Researcher: The target is peptide deformylase from Aliivibrio salmonicida.

Target sequence: MAVLEVLTFPDDRLRTVAKPVKTVTPEIQTFIDDMIETMYDEEGIGLAATQVDFHQRIVVIDVSETRDEPMVLINPVITQKSGDDGIEEGCLSVPGAKGMVPRSAEVSVTALDRDGNEFSFDADDLLAICVQHELDHLEGKLFVDYLSPLKRKRIKEKLEKIKKFNEKN

Starting minibinder: MIIGRKREWIVDYARDNGISPEALLAFLRAQGVRSYRDVDRLSPMEFFRLQKALQREVERRAAQ

Predicted starting complex, target first:
């Protein structure tokens, strides 16, 4: 298993709309395992394939207290939403930033697991928020898109300076 | 998605919403968190619950 490079805002590849996975191949399964390793190595609770420059609809999540219960969502679809919720969110692709994002309090989801088998679940609390955050990535959306234009601009400028510094050194 | 730096988040959120350090510590103890350092040891789910409880406290104070 390998730790993948995580793209950072304002990298345009983060804006790619992911395509459905047609077949869950061994290569896709290996990539999913790499995504899970990357999520844990970066201390994330969720990671979308878009963030690691792979433009298919794949998400991995682990909100468990033990940090050993990864969920794999291939071609996820939210089939029902209810209620209002929100916390200050952070993202591996927007390092150092946080912000309040409005989310649905509960969602119902249908997806394929790592083996390509269809399953459904209802989510609330942190899992509901995490699912919505990660599925936004598959649509080329970042949590900063919900913030004020001024706050988003400040975040973008900060990260562009860091990127330019890293490229020269 | 990341939860980020738990202690930094809770302290910044309290400050931004006018909760004194003393009131924040009392709040943490009421939630079963004995110290600021123990905030960093919370699981993601435990920290989520703490965040929600603090958000409700801020909303309660704003409604007064």
């Amino acid at each position: 298993m390998a730790v993948l490079e995580v793209l950072t805002f304002p990298d345009d590849r983060l804006r790619t709309v992911a395509k459905p996975v047609k077949t869950v191949t061994p290569e896709i399964q290996t990539f999913i395992d790499d995504m899970i390793e990357t999520m844990y190595d970066e201390e994330g609770i969720g990671l979308a394939a878009t963030q690691v420059d792979f433009h298919q609809r794949i998400v991995v999540i682990d909100v468990s207290e033990t940090r050993d219960e990864p969920m794999v969502l291939i071609n996820p679809v939210i089939t029902q939403k209810s209620g209002d919720d929100g916390i200050e969110e952070g993202c591996l692709s927007v390092p150092g930033a946080k912000g309040m994002v409005p989310r649905s309090a509960e969602v119902s989801v249908t997806a394929l697991d790592r083996d390509g088998n269809e399953f459904s679940f209802d989510a609330d609390d942190l899992l509901a928020i995490c699912v919505q955050h990660e599925l936004d990535h598959l649509e080329g959306k970042l949590f900063v898109d919900y913030l004020s234009p001024l706050k988003r601009k400040r975040i973008k400028e900060k990260l562009e300076k860091i990127k330019k510094f890293n490229e020269k050194n | 998605m990341i939860i980020g730096r738990k202690r930094e988040w809770i302290v910044d959120y309290a400050r931004d919403n006018g909760i004194s350090p003393e009131a924040l510590l009392a709040f943490l103890r009421a939630q079963g968190v004995r110290s600021y350092r123990d905030v960093d040891r919370l699981s993601p789910m435990e920290f989520f619950r703490l965040q929600k409880a603090l958000q409700r406290e801020v909303e309660r104070r704003a409604a007064q």

Modeller: Every structure and outcome here comes from computer prediction, with nothing measured in a lab.

Researcher: True or false: with E8D and K52F, the binder no longer binds as well as our template, the starting design.

Modeller: True, it is predicted to bind far less well. In helix 4, the binder's Lys52 forms a salt bridge with target Asp85 and a hydrogen bond to the Gly86 backbone, and phenylalanine can make neither. Binder Glu8, in helix 1, only grazes target Lys98. The lysine seems the likelier loss, but the mutant has no reliable placement to inspect.

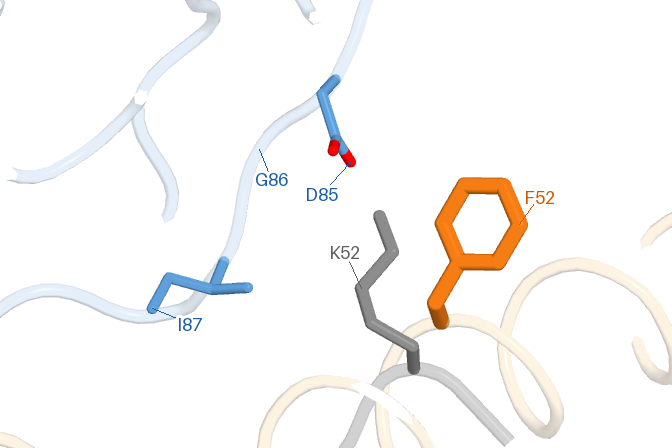
K52F near target Asp85, Gly86 and Ile87, with the old side chain gray, the new one orange and target residues blue. Each close-up shows one of several predicted models, with close polar atoms joined by dashes; the description keeps to bonds found in a majority of the models.

Researcher: Would S43D with P44D change binding?

Modeller: Yes, predicted binding is weaker. The binder's loop residue Ser43 rests against target Glu65, so aspartate there brings like charges together. Binder Pro44, in helix 4, lies against target Ile45 and Arg67, which its replacement hardly reaches. Repulsion and lost packing may both contribute.

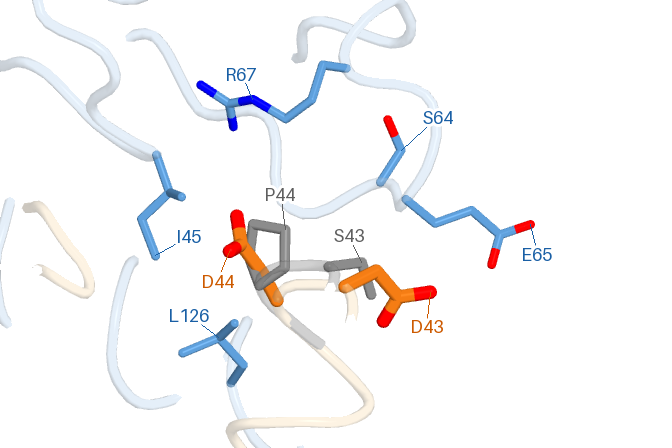
S43D and P44D with target Ile45, Glu65 and Arg67.

Researcher: If F48L and K52G were made, would binding suffer?

Modeller: Yes, severely, according to the prediction. Binder Phe48, in helix 4, covers a mostly hydrophobic patch of target Ile87, Asp125, Leu126 and Ile129. Leucine offers less surface, while glycine removes Lys52's charge and can loosen a helix. No dependable complex emerges, so these reasons are inferred.

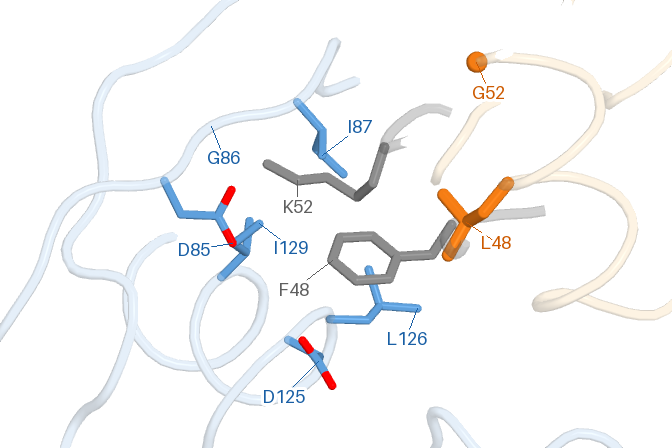
F48L and K52G with target Asp85, Ile87, Leu126 and Ile129.

Researcher: Tell me if F48L with R49N compromises binding.

Modeller: Yes, predicted binding falls sharply, and the binder's position is again uncertain. Lys52 stays this time, but the binder loses both the Phe48 ring and the neighbouring Arg49, which pairs with target Glu65. Asparagine is short and neutral, so it cannot replace that salt bridge.

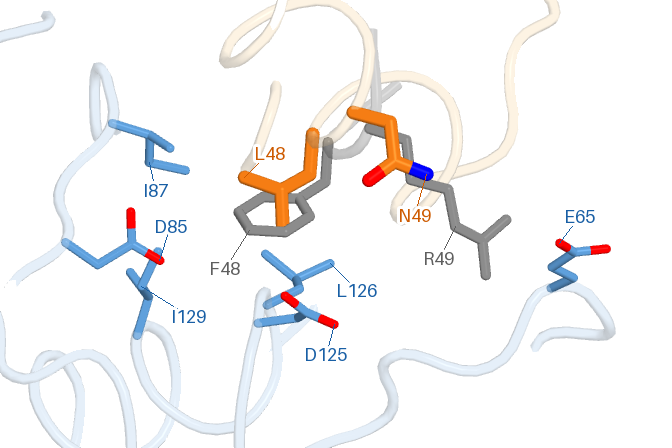
F48L and R49N with target Glu65, Ile87, Asp125 and Leu126.

Researcher: True or false: F48N with R49F binds less well than the template.

Modeller: True, far less well in the prediction, with no trustworthy arrangement. The binder now offers a polar amide to the target's hydrophobic patch and an uncharged ring in place of Glu65's partner. Moving the aromatic group along by one residue apparently cannot compensate.

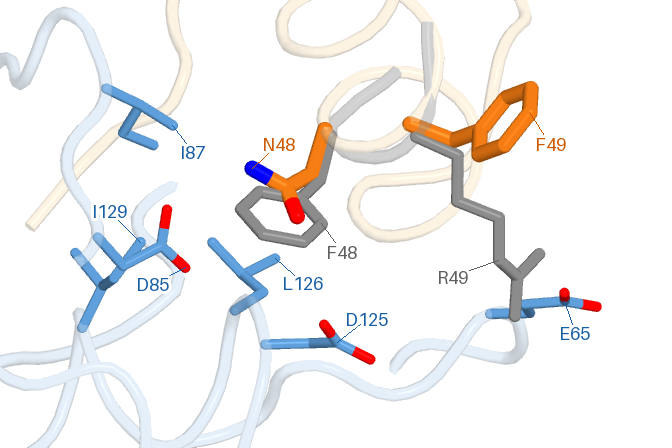
F48N and R49F with target Glu65, Ile87, Leu126 and Ile129.

Researcher: Would I2P with F48Q bind any differently?

Modeller: Yes, it is expected to bind much more weakly. In the binder's N-terminal loop, Ile2 makes a backbone hydrogen bond with target Gly90 and touches Cys91 and Leu92. Proline lacks a backbone NH and restricts the chain's shape, while glutamine replaces the Phe48 ring with a polar group. Either could explain why the binder finds no clear seat.

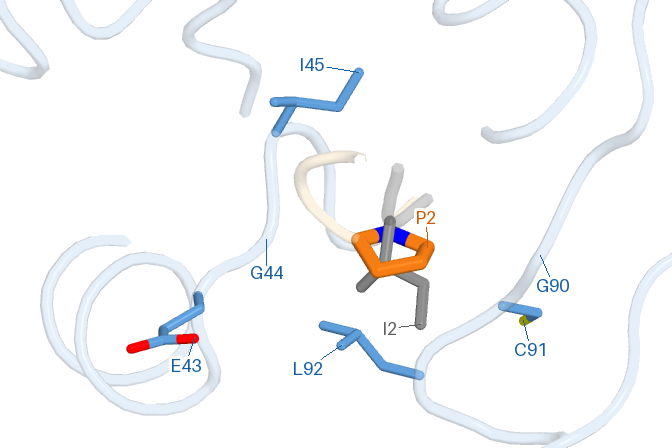
I2P with target Gly90, Cys91 and Leu92.

Researcher: If we made F48P and K52E, would binding suffer?

Modeller: Yes, the predicted loss is large, and the docking is unreliable. Proline removes the binder's ring and probably distorts helix 4, while glutamate would repel target Asp85. Every Phe48 replacement so far fares badly, though always alongside another swap.

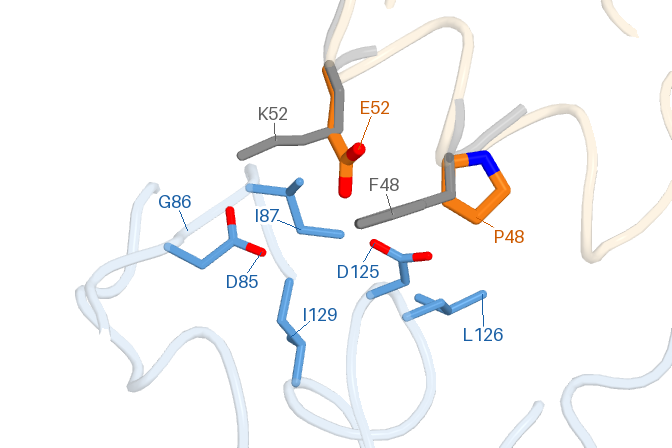
F48P and K52E laid onto the template's pose, with target Asp85, Ile87 and Leu126.

Researcher: Tell me if M1Y with I2Q compromises binding.

Modeller: It doesn't; predicted binding strengthens, and this mutant becomes the template. Binder Tyr1 keeps methionine's hydrogen bonds to target Ile45, Gly46 and Glu134, all made through the binder's backbone. It still nestles against Ile129, Cys130 and His133, though it loses Ile87. Binder Gln2 keeps the bond to target Gly90. Elsewhere, binder Met45 reaches target Asp125, and binder Lys52 reaches Ile87. Neither swap can take the credit alone.

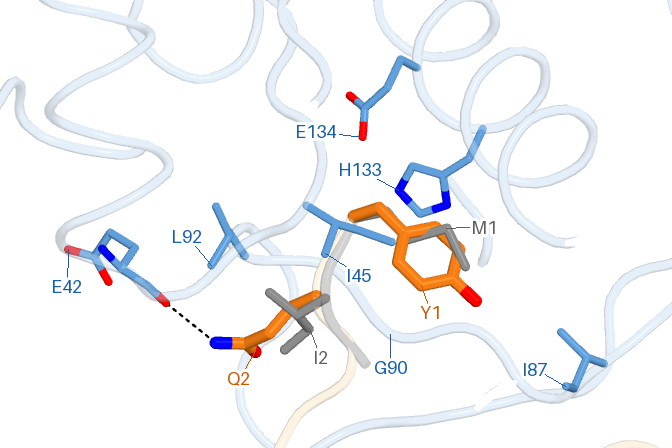
M1Y and I2Q with target Ile45, Gly90, Leu92, His133 and Glu134.

Researcher: True or false: with Q2S and K52M, binding falls below the new template's.

Modeller: True, it is modelled as weaker. Binder Ser2 keeps glutamine's contacts. Binder Met52 still touches target Ile87 but gives up the bonds to Asp85 and Gly86, and the salt bridge from binder Asp12 to target Lys98 also disappears. That points towards position 52, without isolating it.

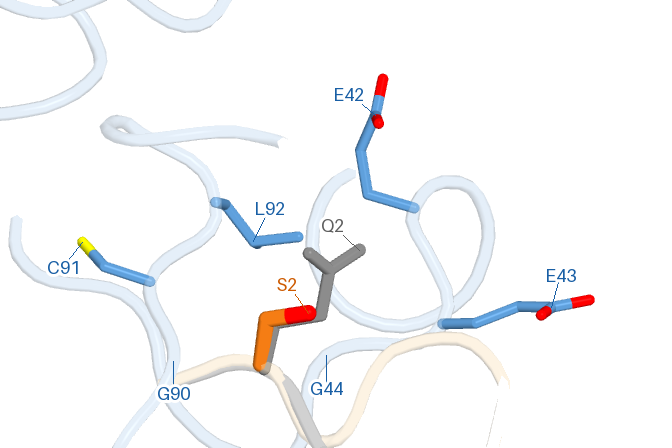
Q2S with target Gly90, Cys91 and Leu92.

Researcher: Would Y1M with W9M make a difference?

Modeller: Yes, predicted binding is stronger, so both swaps enter the template. Binder Met1 makes the same contacts as tyrosine. In helix 1, binder Met9 lies against target Glu88 and Lys98 as tryptophan does, though without the hydrogen bond to Glu88. Binder Gln51 gains a bond to the Glu88 backbone, and Asp12 settles against Lys98, while Met45 leaves target Leu126. A slimmer residue 9 may let the helices sit better, but either swap could be responsible.

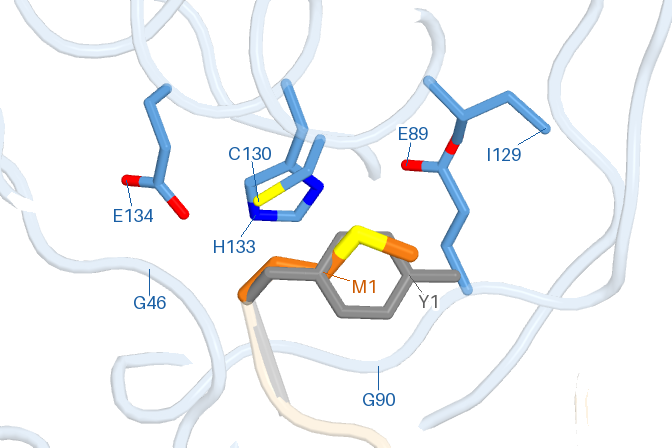
Y1M with target Gly46, Ile129, Cys130, His133 and Glu134.

Researcher: If E8D and Q51A were made, would binding suffer?

Modeller: Yes, it is predicted to suffer greatly. Binder residue 8 only brushes target Lys98 in either form. Binder Gln51, in helix 4, leans on target Ile87 and bonds to the Glu88 backbone, whereas alanine is too short for any lasting contact. That seems the likelier cause, although the swaps come together.

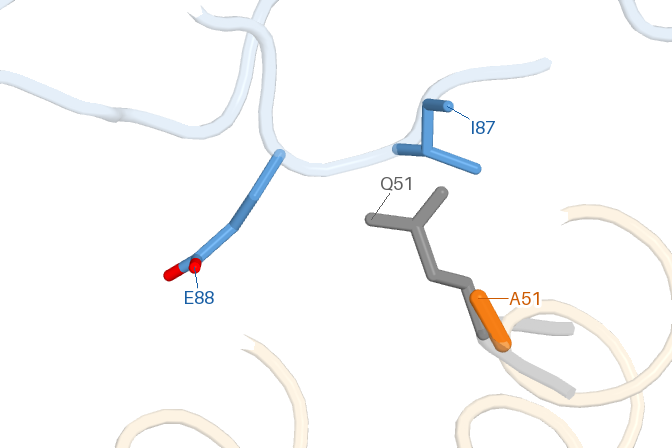
Q51A with target Ile87 and Glu88.

Researcher: Tell me if M1W compromises binding.

Modeller: Yes, computed binding weakens. Binder Trp1 keeps the backbone bonds and even adds contact with target Ile87 and Leu126. However, binder Tyr13 and Gln51 both lose their hold on target Glu88. The bulky ring may nudge the rest of the binder out of position.

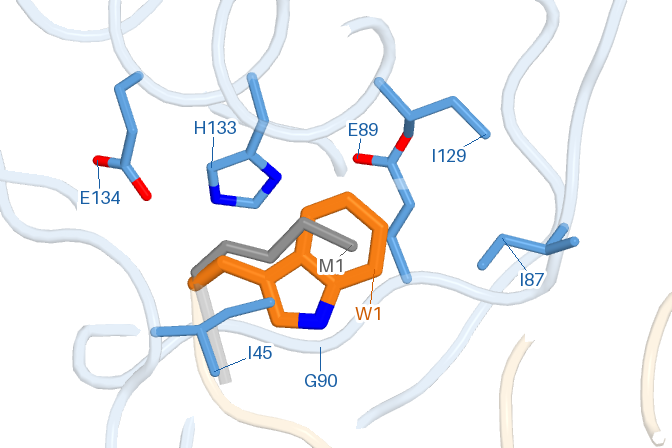
M1W with target Ile45, Ile87, Ile129 and His133.

Researcher: True or false: K52R binds less well than the template.

Modeller: True, and the predicted drop is large. Binder Arg52 keeps the salt bridge to target Asp85 and adds another to Asp125, so the contacts don't explain it. Positive charge alone is apparently not enough here.

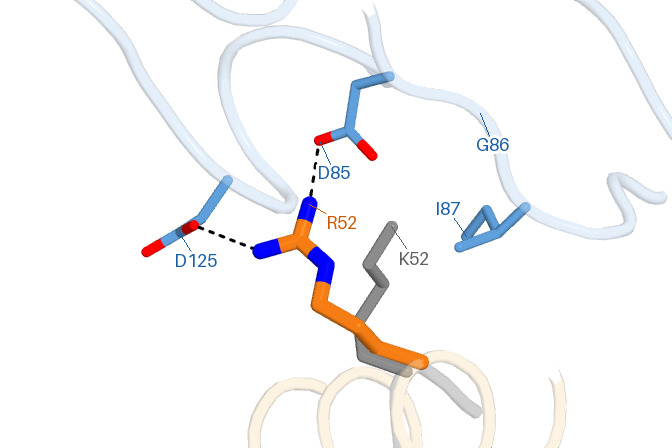
K52R with target Asp85 and Asp125.

Researcher: Would Q55S alter binding?

Modeller: Yes, it is expected to weaken. Binder Gln55, further along helix 4, hydrogen-bonds to the target's Gly86 backbone and rests against Met100. Serine loses the bond and scarcely reaches Met100. It is polar too, but probably too short.

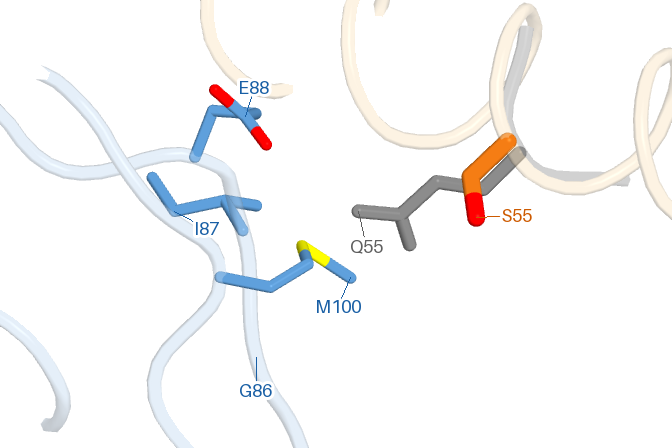
Q55S with target Gly86 and Met100.

Researcher: If K52Y were made, would binding suffer?

Modeller: Yes, badly, in the prediction. Binder Tyr52 only skims target Asp85, so the salt bridge is gone, and binder Tyr13 loses target Glu88. Taken with the arginine result, this suggests the site suits both lysine's charge and its slender shape.

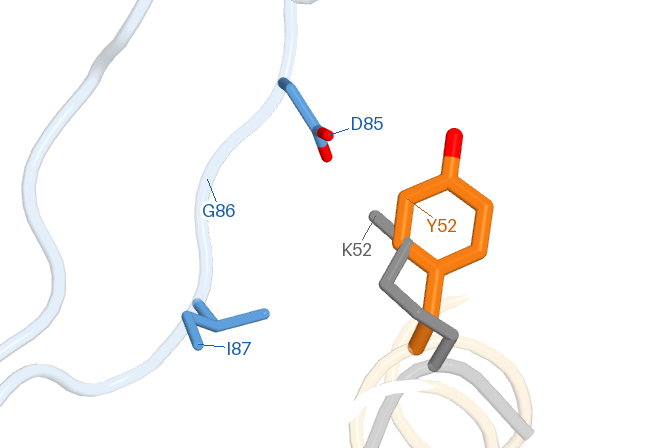
K52Y with target Asp85, Gly86 and Ile87.

Researcher: Tell me if R5W with R49Y compromises binding.

Modeller: Yes, predicted binding declines. The binder's loop residue Arg5 hardly meets target Gly96, while tryptophan lies against it. Binder Arg49 has no stable partner in this template, while tyrosine hydrogen-bonds to target Asp125. These added contacts don't account for the decline. Removing positive charge near an acidic surface might.

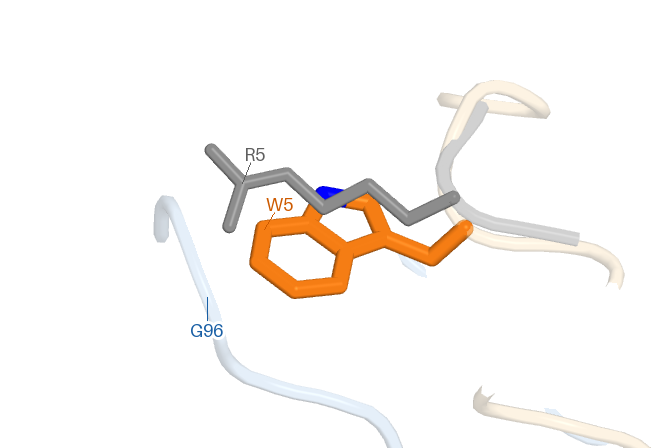
R5W with target Gly96.

Researcher: True or false: with I3F, the binder no longer binds as well as the template.

Modeller: False; it is predicted to bind better, and the swap is kept. In the N-terminal loop, binder Ile3 touches only target Ile45, whereas phenylalanine also reaches Ile87 and Leu126. The larger ring probably fills that hydrophobic patch more fully. Next door, binder Gln2 trades contact with target Cys91 for Gly44 and a bond to the Glu42 backbone.

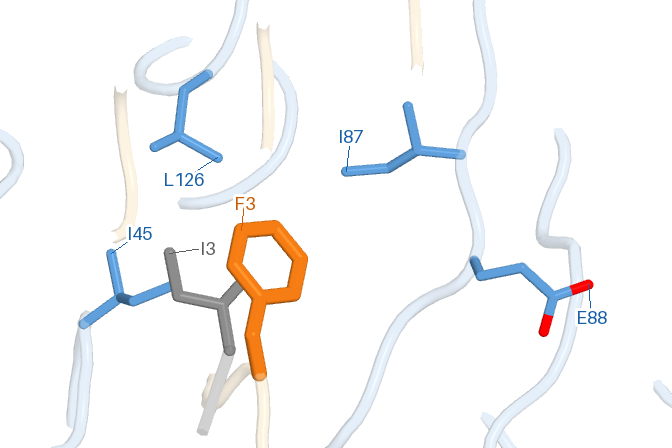
I3F with target Ile45, Ile87 and Leu126.

Researcher: Which design is best overall?

Modeller: That last mutant, which carries I2Q, I3F and W9M. Its interface is modelled with confidence, and its predicted binding is far better than the starting design's.

Final sequence: MQFGRKREMIVDYARDNGISPEALLAFLRAQGVRSYRDVDRLSPMEFFRLQKALQREVERRAAQ

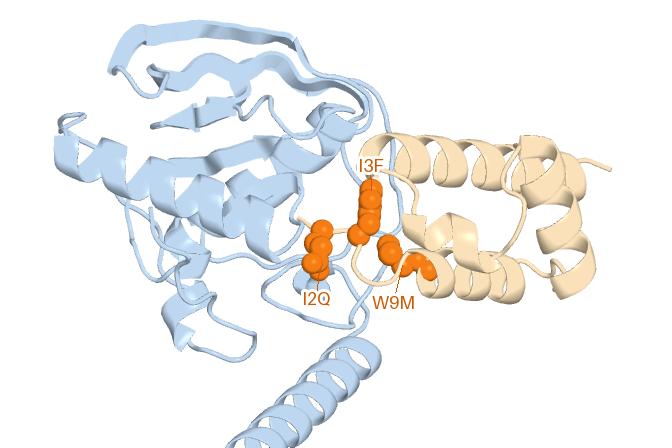
The final complex, with the target pale blue, the binder pale orange and side chains that differ from the start as orange spheres.

Researcher: What does this target want from a binder?

Modeller: The predictions favor an N-terminal loop whose backbone bonds to target Ile45, Gly46, Gly90 and Glu134. They prefer methionine to tryptophan at binder position 1 and accept glutamine at 2. They favor phenylalanine at 3, and apparently at 48, to cover target Ile87 and Leu126. Methionine at 9 suits the surface at target Glu88 and Lys98, with binder Asp12 pairing with that lysine, though its benefit is never isolated.

Along helix 4, they favor lysine at 52 for target Asp85, and glutamines at 55 and probably 51, long enough to reach the target's backbone at Gly86 and Glu88. They disfavor arginine or tyrosine at 52 and, on evidence from paired swaps only, aspartates at 43 and 44, proline at 2 and replacing Phe48. Extra contacts alone are a poor guide, since several mutants gain them and still lose predicted binding.